User: A tryptophan lies on a strand of this site, beside a helix. The target is a Chloroflexota nitroreductase family deazaflavin-dependent oxidoreductase.

Target: MWYNPFLSMILHSPLHSLLSGNLLALTYTGRKSGRTYTTPVNYVRDGDHLWATSYRTRTWWRNLCGGVPVSLQLQGRRVQATGQVLEDEVAVAEALSAYLSQVPGWAKYFKVGLKANGQPDHNDLARAAKERVMIQFRLR

Starting nanobody: QVQLQESGGGLVQPGGSLRLSCAASGDTYSSDITGWYRQSPGKQRELVATILSIGSTYHVYSVKGRFTISRENAKNAWYLQMNSLKPEDTGVYYCHAPHFSGPSSWGQGTQVTVSS

Backbone model:
């Protein structure tokens, strides 16, 4: 379960600046239930796009397949976006390489080593991509 | 349906340069991630470089500083400038465009041979 009610509460409050750097609250509609869910998600920014990742075994990202409208609590603001998912291992490895290049200090949490010049190791990225999907949010 | 066409491969001496091009065609093609891969004889296809639509890049360690990926969004094209080529860079180079709703697109490949 990715949901944390106290963390979500902080992200919707004046204290958002302490947690908003690389964390957003994602609000989406469950495909089966029709209910609205909110979950915290780590992200990196790429222009008008945000990238996030999840283990394939999680269920939340499945509700975003096919280009789905979502609401984000992002850096103190509520923003509308379209969520999309990359599942293909090659595609995931490419997106993850760009993702971790922006946050190389997170590479250890993905079991991705860093080369001597500090960049993520591409063999480790390919391995990590087998267990993960990548999620893109296109801001509207 | 998206089609990718590579060009610019060939035979070059060690220390030389080549520029590979990938042109994407299709009705409403747009890709937020594109990349180059290569396959040396007897080896698996491996990532060389990737680029996001706004220009963030990743180059694998063995080519960083020698190869540069770039893209022209207006033309749906991306490129691989290969400098200081070495014999171990020999292989078939493929361009790749992942898609959110469907299978990824691959080019047919272009041969790069670096030999004295």
């Amino acid at each position: 379960m990715w949901y944390n009610p106290f963390l979500s509460m902080i992200l919707h409050s004046p204290l958002h600046s302490l947690l908003s750097g690389n964390l957003l609250a994602l609000t989406y509609t469950g495909r089966k239930s029709g209910r609205t869910y909110t979950t915290p998600v780590n992200y990196v920014r790429d222009g008008d796009h945000l990238w996030a990742t999840s283990y394939r075994t999680r269920t939340w990202w499945r509700n975003l397949c096919g280009g789905v409208p979502v609401s984000l609590q992002l850096q103190g603001r509520r923003v509308q976006a379209t969520g999309q998912v990359l599942e293909d291992e090659v595609a995931v490895a490419e997106a993850l390489s760009a993702y971790l290049s922006q946050v190389p200090g997170w590479a250890k949490y993905f079991k991705v080593g860093l080369k001597a010049n500090g960049q993520p190791d591409h063999n480790d990225l390919a391995r990590a991509a087998k267990e993960r999907v990548m999620i893109q949010f296109r801001l509207r | 349906q998206v089609q990718l066409q590579e060009s610019g491969g060939g035979l070059v001496q060690p220390g030389g340069s080549l520029r590979l091009s990938c042109a994407a065609s299709g009705d409403t093609y747009s890709s937020d991630i594109t990349g180059w891969y290569r396959q040396s004889p007897g080896k698996q296809r491996e990532l060389v470089a990737t680029i996001l639509s706004i220009g963030s890049t990743y180059h694998v360690y063995s080519v960083k500083g020698r190869f540069t990926i770039s893209r022209e969004n207006a033309k749906n094209a991306w490129y691989l400038q290969m400098n200081s080529l070495k014999p171990e860079d020999t292989g078939v180079y493929y361009c790749h465009a992942p898609h959110f709703s469907g299978p990824s697109s691959w080019g047919q490949g272009t041969q790069v041979t670096v030999s004295s």

How do they meet?

Advisor: All structures and binding outcomes here are computed, not measured. Numbering is sequential, not an antibody scheme. Binder Ile33 rests against target Trp51, binder Tyr37 and His96 hydrogen-bond to target Glu94 on the helix, and binder Tyr58 reaches the target's backbone at Pro120 and His122.

User: Does the D32I, S56L variant enhance binding?

Advisor: No, predicted binding falls sharply. In CDR1, Asp32 originally hydrogen-bonds to target Gln136 and salt-bridges Arg138, while CDR2's Ser56 has no steady partner. The variant has no reliable pose, leaving the cause unclear.

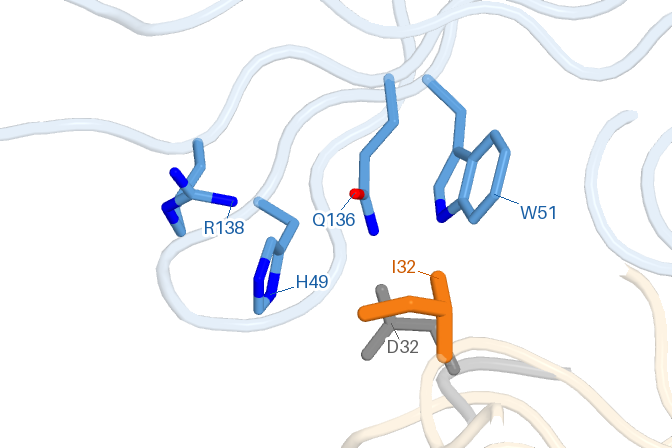
D32I, old side chain gray and new orange, with target His49, Trp51, Gln136 and Arg138 in blue. Throughout, dashed lines are the polar contacts of just the one model drawn; the text follows the consensus of the predictions, so the two can differ.

User: Does I54N with Y58D give better affinity than the template, meaning the best design so far?

Advisor: No, far poorer predicted affinity, with no dependable pose. The template's Ile54 touches target Asp46, and its Tyr58 lies against target Ser97, His122 and Leu125. Small polar replacements plausibly sacrifice that packing.

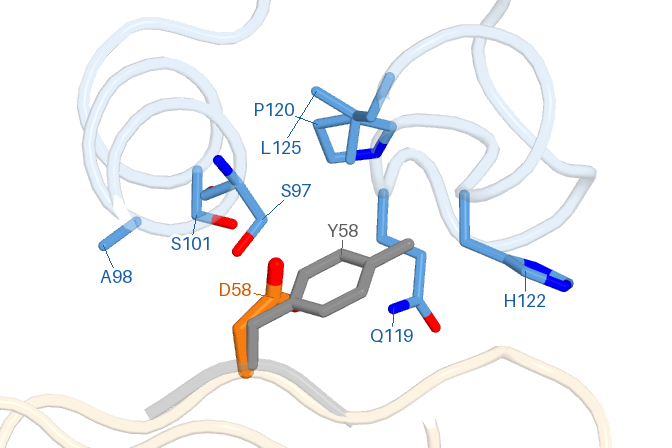
Y58D overlaid on the earlier pose, near target Pro120, His122 and Leu125.

User: True or false: with T50R and I54H, the nanobody no longer binds as well.

Advisor: False; it is predicted to bind about as well. Binder Arg50 still touches target Glu94, and binder His54 adds a hydrogen bond to target Asp46. The pose shifts and loses packing elsewhere, perhaps offsetting that gain.

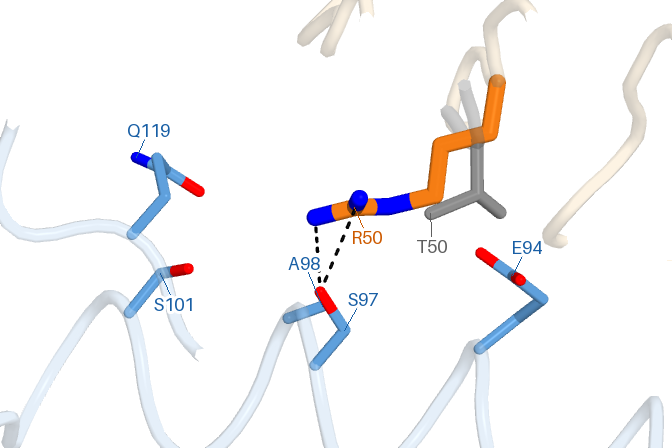
T50R near target Glu94, Ser97 and Ala98.

User: Does S56T with F100L enhance binding?

Advisor: No, modelled binding drops steeply. CDR3's Phe100 originally spans target Trp51, Gln84, Leu86 and their neighbours. Leucine may fit there less well, but no trustworthy pose emerges, and either substitution could be responsible.

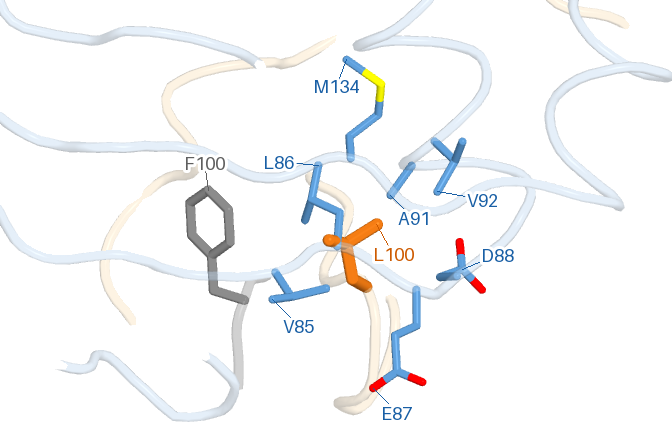
F100L overlaid on the earlier pose, near target Val85 and Leu86.

User: Does S31I with D32I give better affinity?

Advisor: Yes, better predicted affinity, and this becomes the template. Binder position 32 trades its polar bonds for packing against target Trp51, which binder Phe100 releases. Isoleucine plausibly suits that nonpolar ring. Binder Ile31 has no steady contact, though it may contribute indirectly.

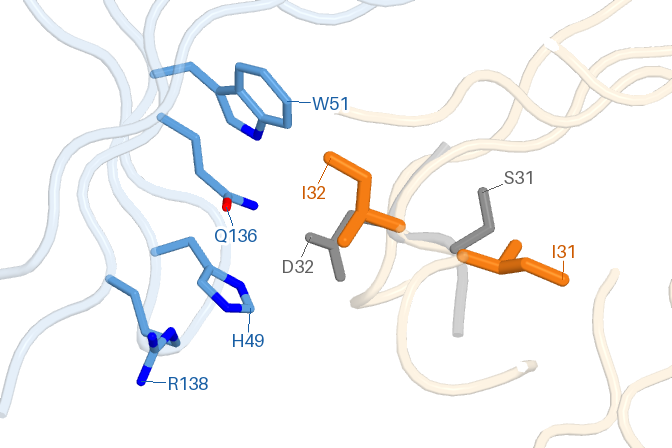
D32I and S31I near target Trp51 and Arg138.

User: True or false: I32V, T57S and Y58K together weaken binding.

Advisor: True, it is predicted to bind far less well. Binder Val32 keeps target Trp51, but binder Ser57 and Lys58 find no stable partners. The nanobody also loses contacts with target Asn117, Gln119 and His122, suggesting that the ring holds neighbouring residues in place.

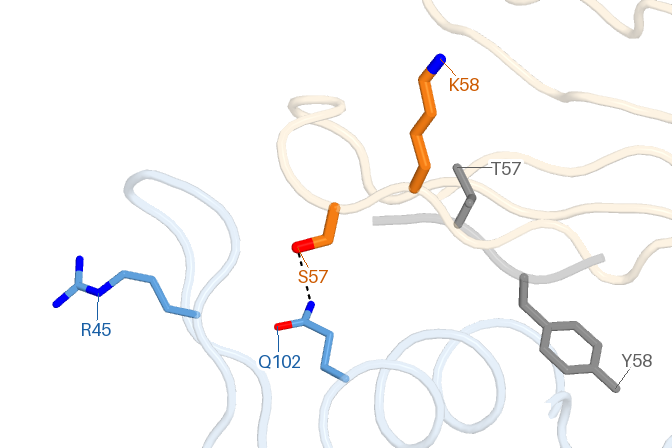
Y58K and T57S near target Arg45 and Gln102, with the old binder overlaid on the new pose.

User: Does L52V with S56L enhance binding?

Advisor: No, predicted binding is greatly reduced. The template's Leu52 reaches target Asp46 and Ala98, while its Ser56 grazes target Gln102. Valine may be too short, but no reliable pose supports that guess.

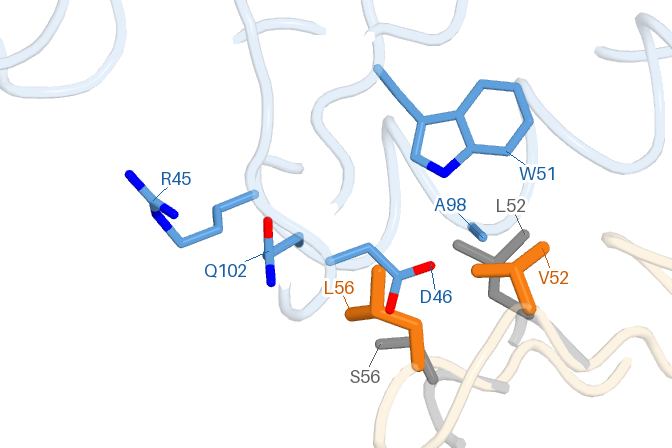
L52V and S56L near target Asp46, Ala98 and Gln102.

User: Do I54G, S56L and P98V give better affinity?

Advisor: Yes, far better predicted affinity, and all three carry forward. Binder Gly54 sheds side-chain packing but keeps its backbone hydrogen bond to target Asp46. Binder Leu56 adds another and nestles against target Asp46 and Gln102, while CDR3's Val98 retains target Ala91. Since S56L also appears in weaker variants, context seems important: flexible glycine may let the loop accommodate leucine.

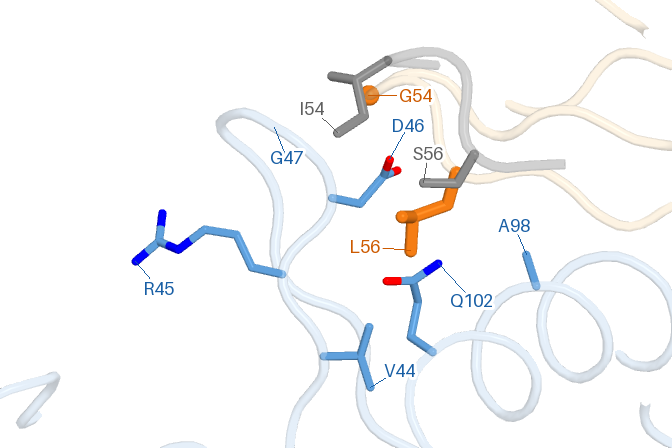
S56L and I54G near target Asp46, Gly47 and Gln102.

User: True or false: with G54K and H59L, it no longer binds as well.

Advisor: True, it is expected to bind less well. Yet binder Lys54 gains a salt bridge to target Asp48, and binder Leu59 preserves the backbone bond to target Gln119. These contacts don't explain the decline.

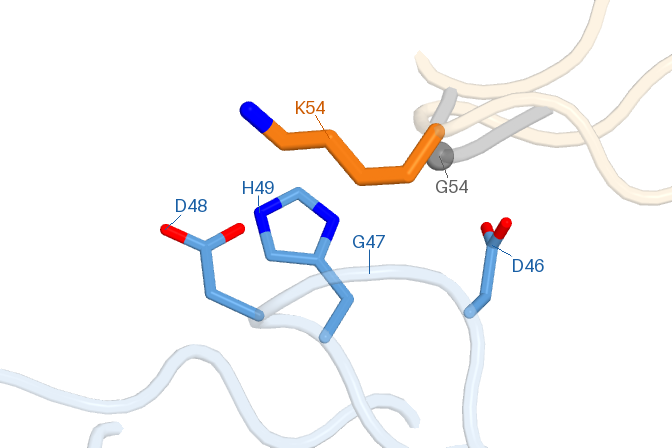
G54K near target Asp46, Asp48 and His49.

User: Does L52F with L56G enhance binding?

Advisor: No, computed binding is much weaker. Binder Phe52 keeps leucine's partners and adds target Asp46 and Tyr99, but binder Gly56 loses its hydrogen bond and only brushes target Asp46 and Gln102. That loss may outweigh the ring's extra reach.

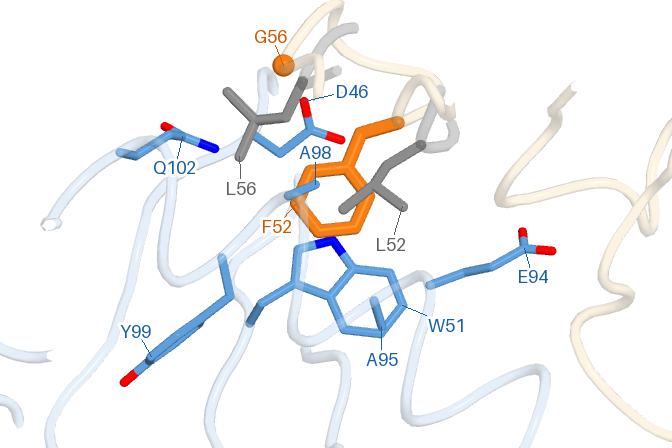
L52F and L56G near target Asp46, Trp51 and Tyr99.

User: Does L56E with Y58G give better affinity?

Advisor: No, much poorer predicted affinity. Binder Glu56 loses target Gln102 and brings a like charge beside Asp46. Binder Gly58 gives up the ring's packing, and binder Tyr37 leaves target Glu94. Repulsion and lost packing could both contribute.

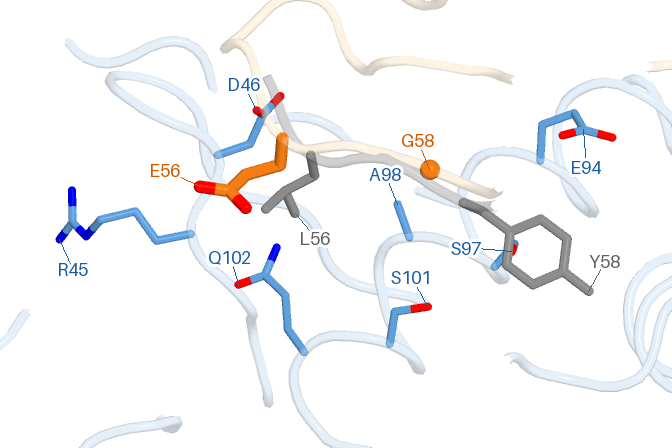
Y58G and L56E near target Asp46, Ser97 and Gln102.

User: True or false: L52R with T57P weakens binding.

Advisor: True, predicted binding is far weaker, with no credible pose. Arginine puts charge where binder Leu52 meets target Trp51, Ala95 and Ala98, a largely nonpolar patch. Proline, replacing the binder's lightly contacting Thr57, may also strain CDR2.

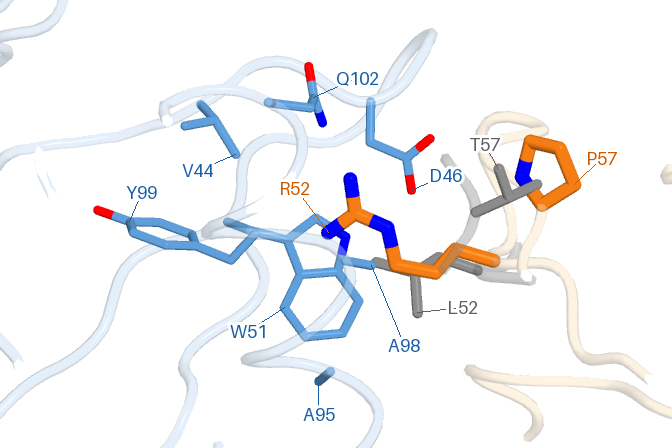
L52R and T57P near target Trp51, Ala95 and Ala98.

User: Does Y58F with F100M enhance binding?

Advisor: No, predicted binding is essentially unaltered. Binder Phe58 loses the hydrogen bonds to target Pro120 and His122 but still lies against Ser97 and Leu125, suggesting the ring matters more than the hydroxyl. Binder Met100 keeps target Gln84 and drops Gln136.

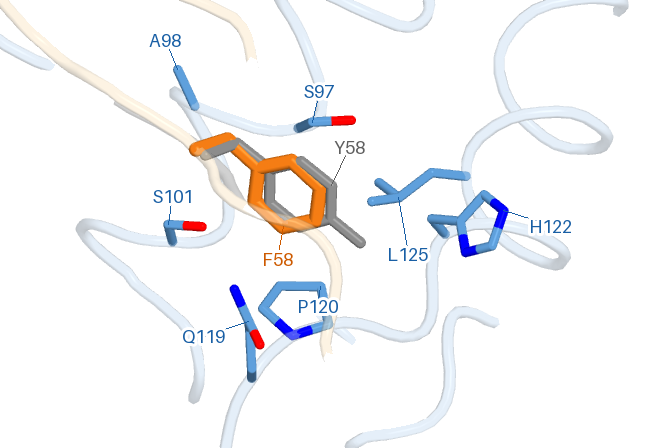
Y58F near target Ser97, Pro120, His122 and Leu125.

User: Does Y29D with T34V give better affinity?

Advisor: Yes, better modelled affinity, making this the template. Neither CDR1 position steadily touches the target before or after, and binder Thr50 loses a hydrogen bond to target Glu94, so the contacts leave this gain unexplained.

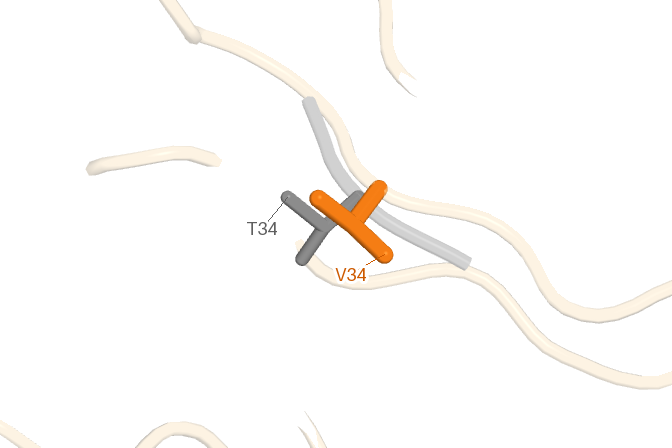
T34V, with no target residue close enough to draw.

User: True or false: with I33V and L52F, it no longer binds as well.

Advisor: True, it is predicted to bind far less well. The binder's shorter Val33 loses target Trp51, Glu94 and Ala95, its Phe52 trades target Ala95 for Asp46, and its Tyr37 releases target Glu94. This patch probably demands a close fit as well as hydrophobicity.

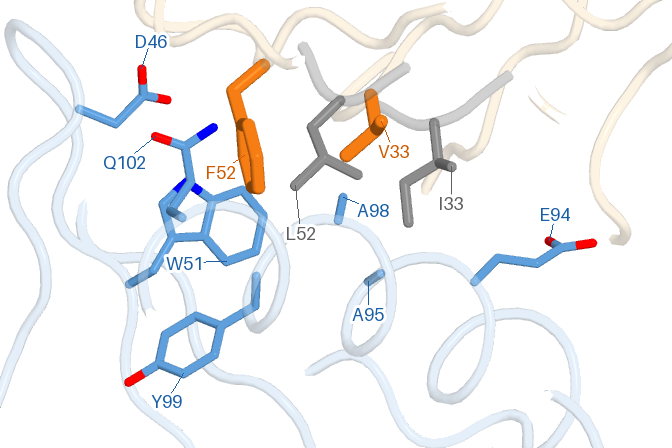
L52F and I33V near target Trp51, Glu94 and Ala95.

User: Does V98L with F100T enhance binding?

Advisor: No, predicted binding falls greatly. Binder Leu98 extends beyond target Ala91 to Val90 and Glu94, but binder Thr100 merely skims the strand where phenylalanine covers target Gln84 and Leu86. Lost nonpolar cover or added bulk could be responsible.

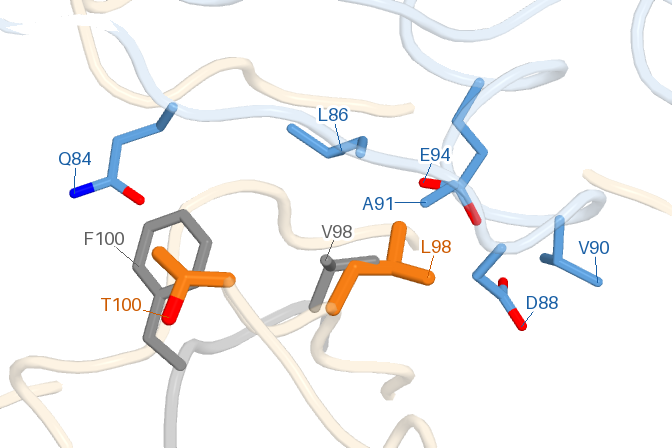
V98L and F100T near target Gln84, Leu86 and Ala91.

User: Does G54R with F100V give better affinity?

Advisor: No, about equal predicted affinity. Binder Arg54 adds a salt bridge to target Asp48 and a hydrogen bond to His49, while binder Val100 keeps target Gln84 but loses Leu86. The effects may cancel.

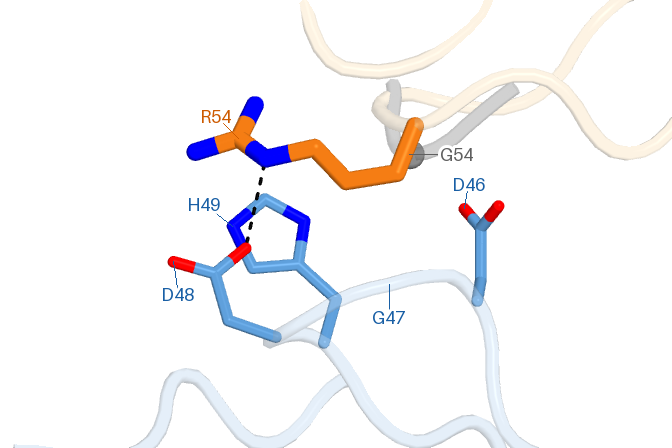
G54R near target Asp46, Asp48 and His49.

User: True or false: I32S with L56W weakens binding.

Advisor: True, modelled binding is far weaker. Binder Ser32 touches target Trp51 instead of Leu86, and binder Trp56 spreads onto target Ala98 and Ser101. Its bulk may displace neighbours, since binder Leu52 loses target Trp51 and binder Tyr58 loses target Ser97.

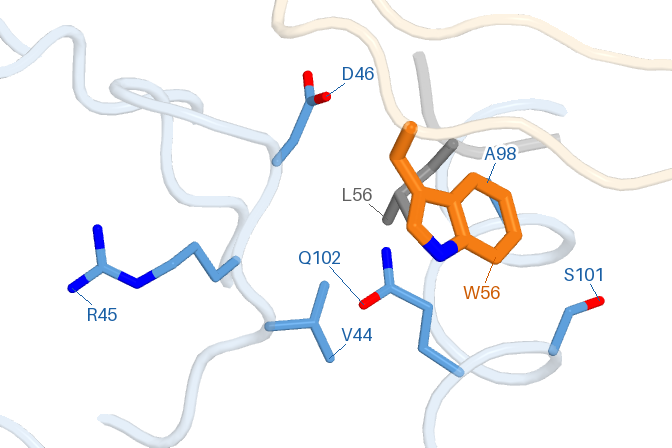
L56W near target Asp46, Ala98, Ser101 and Gln102.

User: Which design comes out best?

Advisor: The one carrying Y29D, S31I, D32I, T34V, I54G, S56L and P98V, which has a confidently modelled interface and is predicted to bind far better than the start.

Final design: QVQLQESGGGLVQPGGSLRLSCAASGDTDSIIIVGWYRQSPGKQRELVATILSGGLTYHVYSVKGRFTISRENAKNAWYLQMNSLKPEDTGVYYCHAVHFSGPSSWGQGTQVTVSS

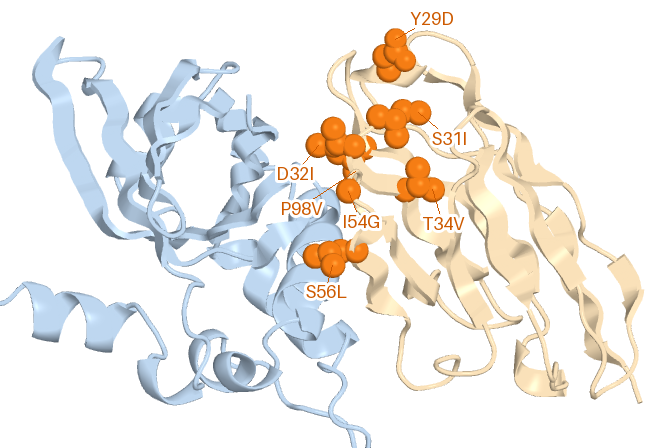
The final complex, target pale blue and binder pale orange, with changed side chains as orange spheres.

User: What does this target want from a binder?

Advisor: The predictions favor well-fitted aliphatic side chains: binder Ile33 and Leu52 against target Trp51 and Ala95, binder Ile32 against target Leu86, and binder Val98 against target Ala91. Target Glu94 takes hydrogen bonds from binder Tyr37 and His96, while target Asp46 takes them from the backbone of binder Gly54, Gly55 and Leu56. Binder position 58 appears to need an aromatic ring, whereas position 100 accommodates phenylalanine, methionine or valine in the combinations tried.

The predictions disfavor losing that ring at 58, resizing or charging binder Leu52, shortening Ile33, and replacing Leu56 with glycine, glutamate or tryptophan. Every variant combines substitutions, so these single-position preferences remain inferences.